The target is a bacterial DUF3047 domain-containing protein.

Target sequence: MPSAARNAATGLVKRRRIDPSEYPVLKWSWKVEHVLEQGDATKKSGDDYPARIYVTFDYDPSKLGFFEKIKYRSLRTMGYDDVPLRALNYVWASQTPVGKIVPNPYTDWVMTVPVESGCAHCGEWRTARRNVRADYRAAFGEEPPPVSGVAILTDTDNTGETATAYYGDIQFVEDE

Starting minibinder: VVFRWGNLNSLANADRDAEDDDEDDPDVRAASAFFSLVLGLRVSAYKFIDDDGEPVVAFTASQ

Here is the predicted structure of the unmutated complex.
Amino acid sequence: MPSAARNAATGLVKRRRIDPSEYPVLKWSWKVEHVLEQGDATKKSGDDYPARIYVTFDYDPSKLGFFEKIKYRSLRTMGYDDVPLRALNYVWASQTPVGKIVPNPYTDWVMTVPVESGCAHCGEWRTARRNVRADYRAAFGEEPPPVSGVAILTDTDNTGETATAYYGDIQFVEDE
Amino acid sequence: VVFRWGNLNSLANADRDAEDDDEDDPDVRAASAFFSLVLGLRVSAYKFIDDDGEPVVAFTASQ
Repeated sequence: MPSAARNAATGLVKRRRIDPSEYPVLKWSWKVEHVLEQGDATKKSGDDYPARIYVTFDYDPSKLGFFEKIKYRSLRTMGYDDVPLRALNYVWASQTPVGKIVPNPYTDWVMTVPVESGCAHCGEWRTARRNVRADYRAAFGEEPPPVSGVAILTDTDNTGETATAYYGDIQFVEDE
Repeated sequence: VVFRWGNLNSLANADRDAEDDDEDDPDVRAASAFFSLVLGLRVSAYKFIDDDGEPVVAFTASQ
């Protein structure tokens, strides 16, 4: 392997349109091998998220505020269509406690939802269940537009060989 | 609706087209723009078809 001077993350995205009023509940399983007890110095949040799931939304650009529209127009000028303008980021945190939805350190278009925290269950497959419609309302104060896709992200160690997180199937289901 | 991922080393096992720099592909562009321009990461991305026949965008990201 060529030397990677820094940790790299690998991710997968699948695009699929899902109506969160019909299928509001996200269910999944994941496993994290270890967490960091101190934050990455390059991150403003002061915490590290070894496992991350992004649920992206097809947000109506006409609802953007004035300064957000300027950012959006830049994306359009560069030829990018269908870029998600809102997302929820479900994370297994190293230190951040479960229970608060916080903005991503780089943008409030992405709101972070810690679902697991710390290493009490490292090395174990854990299941999670979240109501994405409710989480979107808590995060952004409005009804969600359709889901546009799901992404998963995992880090590797400095050698580039070992994944820090593993993912099972991720499902959107009806609320029971 | 189910999203199946297999394992992440499927990127290494997925057969890729020899000419598959799909920088014009809308899925690759959307994912690249989201992670690079919205989230501020350095991103390299491409698209492949997984074992279930579904299109997937794979990406690497760094700060």

All structures here were modeled, so every effect on binding is a prediction rather than a measurement.

The first step, L37R, was predicted to make the binder hold the target more strongly. Leu37, on the binder's second helix, had rested against the target's Leu75, Met78 and Tyr80. Arginine reached the target's Lys71 and Thr107 instead, and neighboring binder Val38 gained a backbone hydrogen bond to target Asn104. That rearrangement may have outweighed the like charge of Lys71. This design became the current lead.

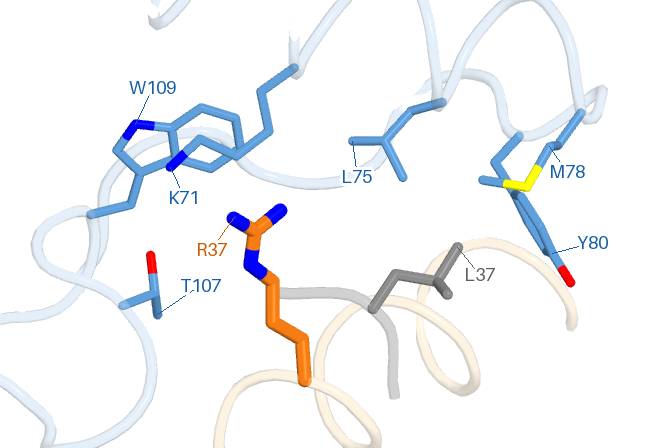
L37R near target Lys71, Leu75 and Thr107, with the old side chain gray, the new one orange and target residues blue. Throughout, dashed lines are the polar contacts of just the one model drawn; a bond that most other predictions lack is treated as absent in the text.

The thing to know about F34M, R37E, L39Q and S62E is that together they greatly weakened the modeled interaction. Methionine lost the phenylalanine's contacts with target Val83, Ala87 and Val110, and Glu37 only grazed Lys71 despite their opposite charges. Gln39 traded target Leu153 for a hydrogen bond to Tyr54, while position 62 stayed peripheral. Lost hydrophobic packing was a likely cost.

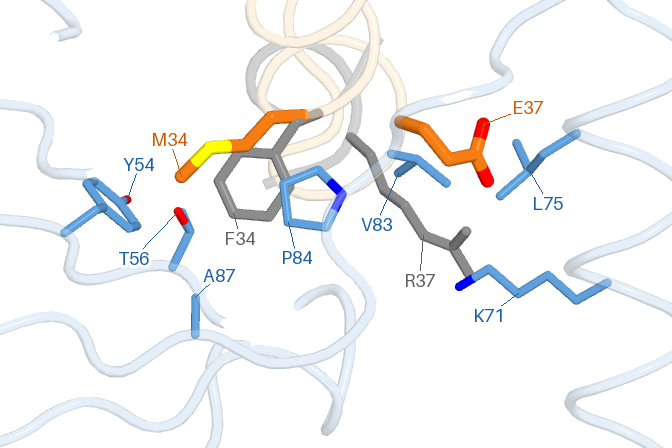
F34M and R37E with target Tyr54, Lys71, Val83 and Ala87.

Computed for F35L, D50Y, V57Y and A61L: much weaker binding. Binder Phe35 had lain against the target's Tyr54, Ala151 and Leu153, whereas the smaller leucine met only Gly11. Tyr50 gave up a salt bridge to target Lys14. Positions 57 and 61 kept their backbone pairing with the target, and Tyr57 added contact with its Arg15, so I suspect the first two changes.

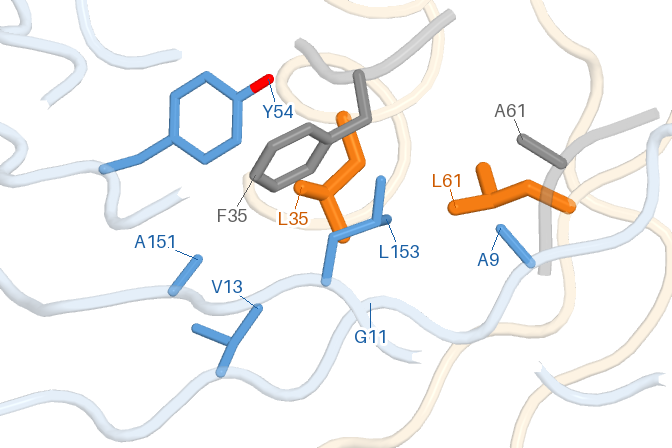
A61L and F35L with target Ala9, Gly11, Tyr54 and Ala151.

With W5F, A12L, S32I and A58K, the binder was expected to bind more strongly. On its first helix, Leu12 reached the target's Thr10, Gly11, Leu12 and Ile152, where alanine had made no lasting contact. Phe5 lay along target residues 12 to 14 and paired its backbone with Ile170, Lys58 leaned on target Leu12, and Ile32 stayed clear. The added nonpolar contact plausibly helped, though no change was isolated. All four were carried forward.

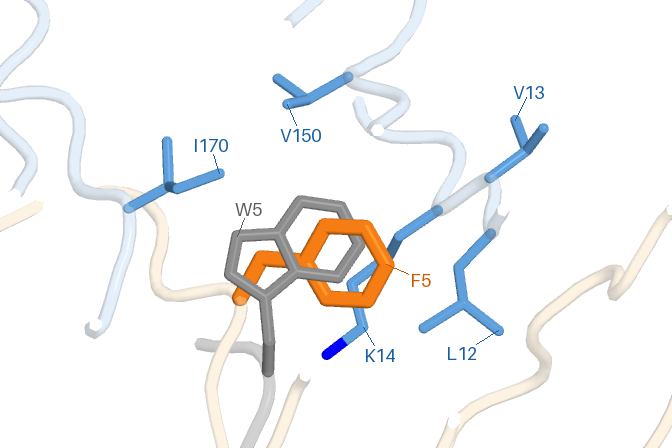
W5F with target Leu12, Lys14 and Ile170, the old binder overlaid on the new pose.

The next step combined N9F, A33F, V57W and S62T, which weakened the predicted interaction. Binder Asn9 had touched target Tyr166 and hydrogen-bonded to the backbone of Tyr167, and phenylalanine did neither. Phe33 added contact with target Leu75, Trp57 with Val13 and Arg15, and Thr62 remained marginal. The extra bulk apparently could not replace a well-placed polar group.

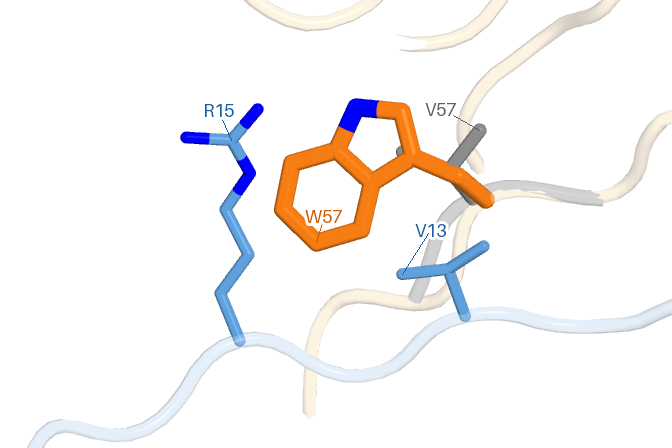
V57W beside target Val13 and Arg15.

For F34W alone, the computed result was essentially unaltered binding. Tryptophan kept the phenylalanine's contacts with target Thr56, Val83, Pro84, Ala87 and Val110, adding Tyr54 and a hydrogen bond to the Pro84 backbone. The pocket seemed to accept a larger ring without rewarding it, and Phe34 stayed.

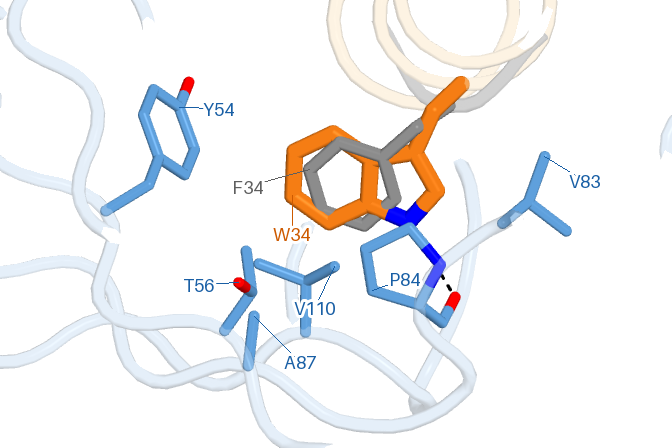
F34W among target Tyr54, Val83, Pro84 and Val110.

Changed by N7H, L8F, F35Y and F48Y, the binder was predicted to bind far less strongly. Phe8 picked up target Leu12 but lost Ile170, and Tyr35 lost target Ala151, perhaps because a hydroxyl suited that nonpolar spot poorly. His7 lost a faint contact with target Asp169, while Tyr48 still met target Leu12. These modest shifts did not fully explain so large a drop.

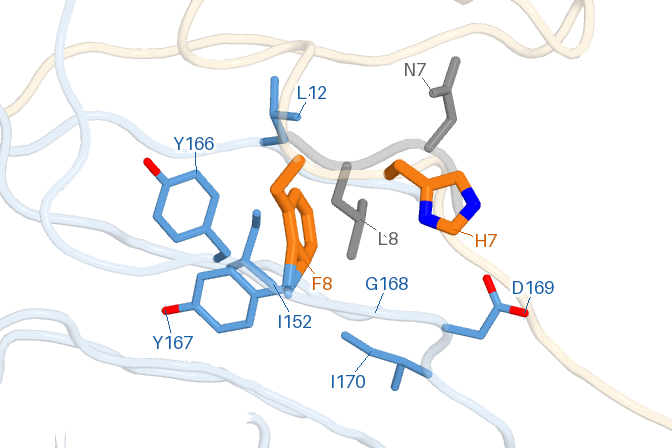
L8F and N7H with target Leu12, Ile152, Asp169 and Ile170.

Together, F3Y, L8I, E54G and A61S weakened the modeled interaction. Glycine removed the salt bridges from binder Glu54 to the target's Lys14 and Arg16, the most obvious loss. Tyr3 kept most of the phenylalanine's contacts and hydrogen-bonded to the Lys14 backbone, while Ile8 and Ser61 preserved their predecessors' contacts.

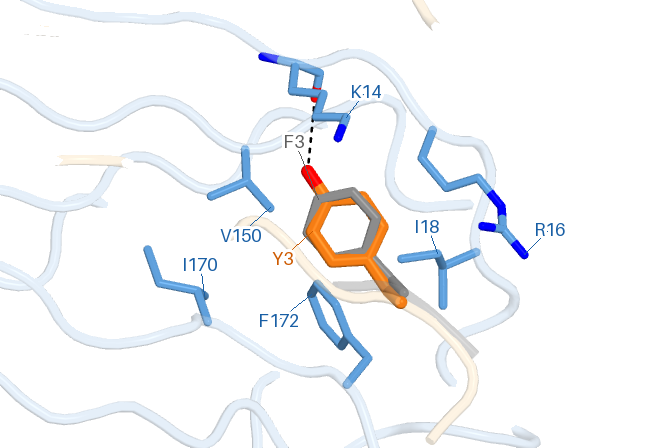
F3Y with target Lys14, Arg16, Ile18 and Phe172.

Computed for V1S, R4Y, F5L and F34S: weaker binding. Serine was too small to fill the pocket around binder position 34, only brushing target Val83 and Pro84. Tyr4 lost the arginine's salt bridge to target Asp169, Leu5 stayed in nonpolar surroundings but lost its backbone pairing with target Ile170, and Ser1 made only glancing contact. Any of these could have contributed.

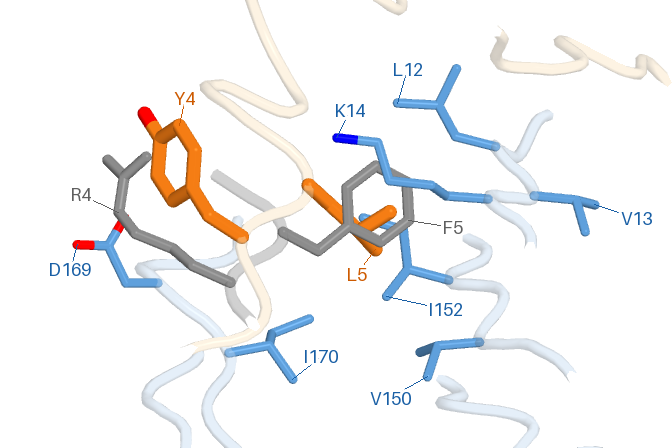
F5L and R4Y with target Lys14, Val150, Asp169 and Ile170.

Given T60V, the binder was expected to bind about as strongly as before. Either side chain, on the binder's third strand, merely skimmed the target's Ala9 and Thr10, so the hydroxyl probably mattered little. The current lead kept threonine.

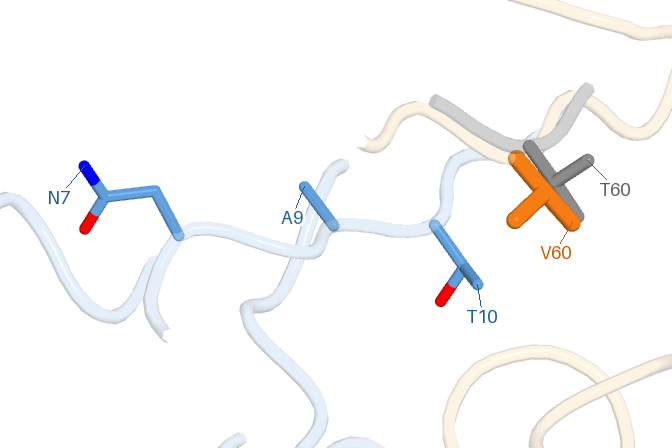
T60V near target Ala9 and Thr10.

The combination of F3L, G6S, A14R and A31V strengthened the predicted interaction. Ser6 hydrogen-bonded to target Asp169, which glycine had hardly reached, and Val31 made fuller contact with target Val13 than alanine had. Leu3 retained the phenylalanine's partners, and Arg14 had no consistent contact. The small additions at 6 and 31 were the likeliest contributors, and this design became the current lead.

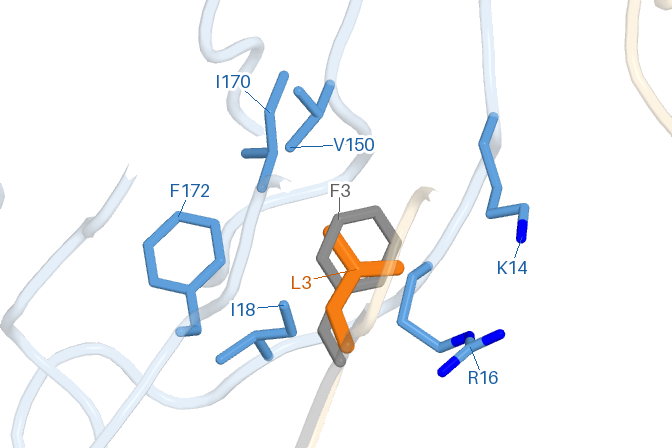
F3L with target Lys14, Arg16, Val150 and Phe172.

For V1W, F5Q, L8N and F34W, the models gave weaker binding. Gln5 left the target's Leu12, Val13 and Lys14 for Gly168 and Asp169, and Asn8 lost target Ile170 while bonding to the Gly168 backbone. Trp1 gained contacts around target Ile18 as binder Val2 lost its own. Since F34W alone had been neutral, suspicion fell on the polar side chains entering a hydrophobic patch and on the shifted first strand.

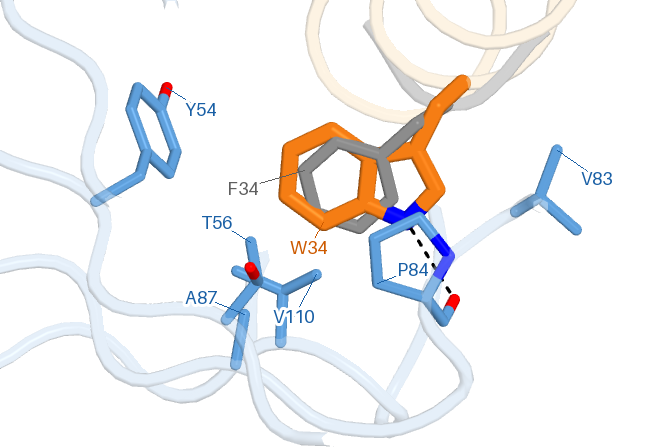
F34W with target Thr56, Pro84, Ala87 and Val110.

With the reversion L3F, the binder was predicted to bind about as strongly as the current lead. Both side chains met the target's Lys14, Arg16, Ile18, Val150 and Phe172, suggesting that the earlier gain had come from the changes accompanying F3L. Leu3 was retained.

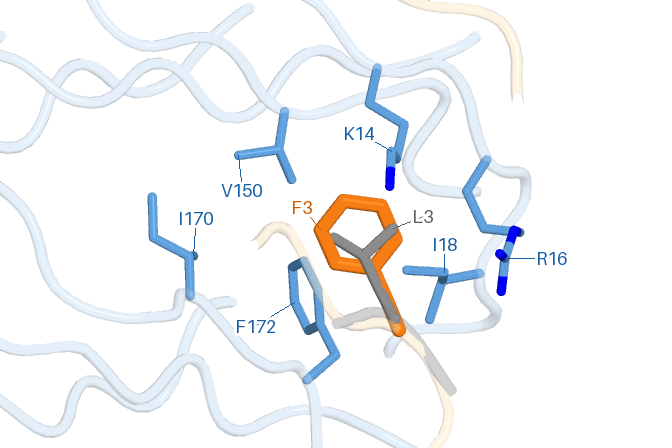
L3F with target Arg16, Ile18, Val150 and Phe172.

The set F5W, E19D, D20S and D21I left the modeled interaction largely alone. Trp5 kept the phenylalanine's contacts and added target Val150. Binder positions 19 to 21 sat in a loop that did not engage the target before or after. None of these changes was adopted.

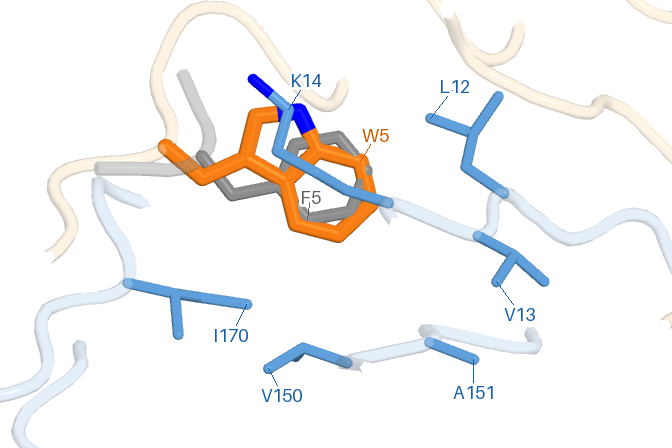
F5W with target Leu12, Lys14 and Val150.

Computed for S6D, L8F, L11V and K58G: weaker binding. Asp6 lost the serine's hydrogen bond to target Asp169, and like charges may have kept the two apart. Phe8 moved from the target's Tyr167 and Ile170 toward Thr10, Leu12 and Thr154. Val11 and Gly58 both loosened the binder's cover over target Leu12.

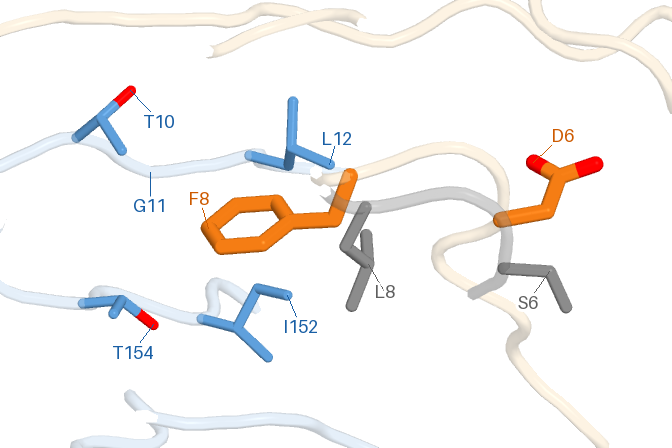
L8F and S6D with target Thr10, Leu12 and Ile152, the old binder overlaid on the new pose.

Changed by F5W alone, the binder was expected to bind about equally well. Tryptophan again added target Val150 and preserved the backbone pairing with Ile170. Either ring seemed to serve, which argued against crediting W5F for the earlier improvement. Phe5 stayed.

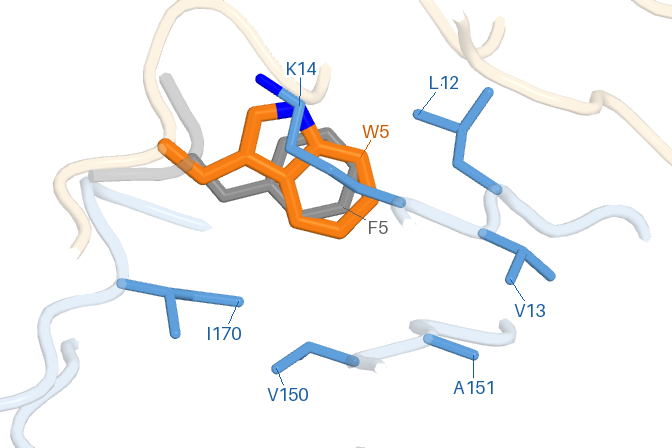
F5W with target Val13, Val150 and Ile170.

Taken together, L11Q, L12Q, F34Y and T60S weakened the predicted interaction. Both glutamines lost the leucines' contacts, including those with the target's own Leu12. Tyr34 no longer reached target Ala87 or Val110, and Ser60 stayed at the margin. Because the larger tryptophan had fitted at 34, any cost of tyrosine probably came from its hydroxyl rather than its size.

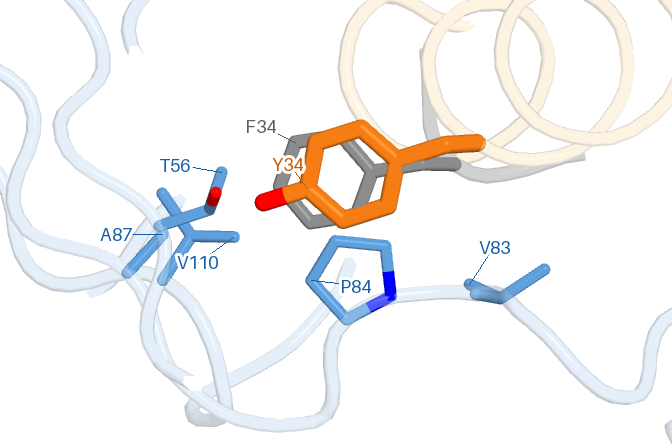
F34Y with target Val83, Pro84, Ala87 and Val110.

The best design overall came from the eleventh step and was predicted to bind far better than the start, with a confidently modeled interface. It carried F3L, W5F, G6S, A12L, A14R, A31V, S32I, L37R and A58K.

Final sequence: VVLRFSNLNSLLNRDRDAEDDDEDDPDVRAVIAFFSRVLGLRVSAYKFIDDDGEPVVKFTASQ

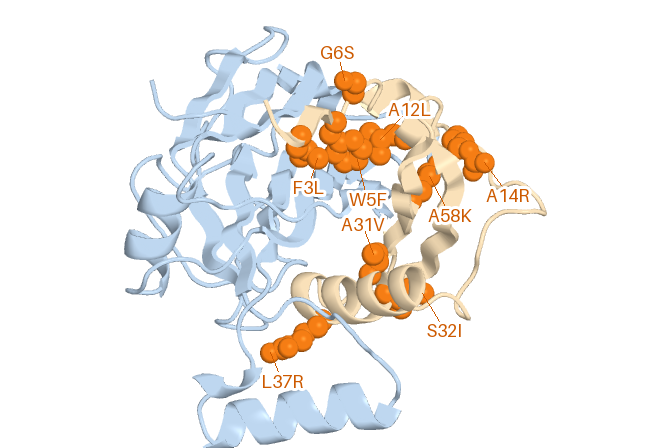
The final complex, with the target pale blue, the binder pale orange and side chains that differ from the start as orange spheres.

For this target, the predictions favored backbone pairing on two sides: the binder's first strand with target Ile170 and Phe172, and its third with target Ala9, Gly11 and Val13. They favored hydrophobic side chains alongside, namely leucine or phenylalanine at binder position 3, phenylalanine or tryptophan at 5, and leucines at 8, 11 and 12 around the target's Leu12 and Ile152. On the binder's second helix, they favored valine at 31, phenylalanine or tryptophan at 34, phenylalanine at 35 and arginine at 37, the only change that improved predicted binding by itself.

The favored polar contacts joined binder Arg4 and Ser6 to target Asp169, binder Asn9 to the target's Tyr167 backbone, and binder Asp50 and Glu54 to target Lys14, with Glu54 also reaching Arg16. The predictions argued against breaking those links, putting polar side chains into the hydrophobic core of the interface, shrinking 34 or 35, or placing phenylalanine at 8, although these warnings all came from steps that combined several changes.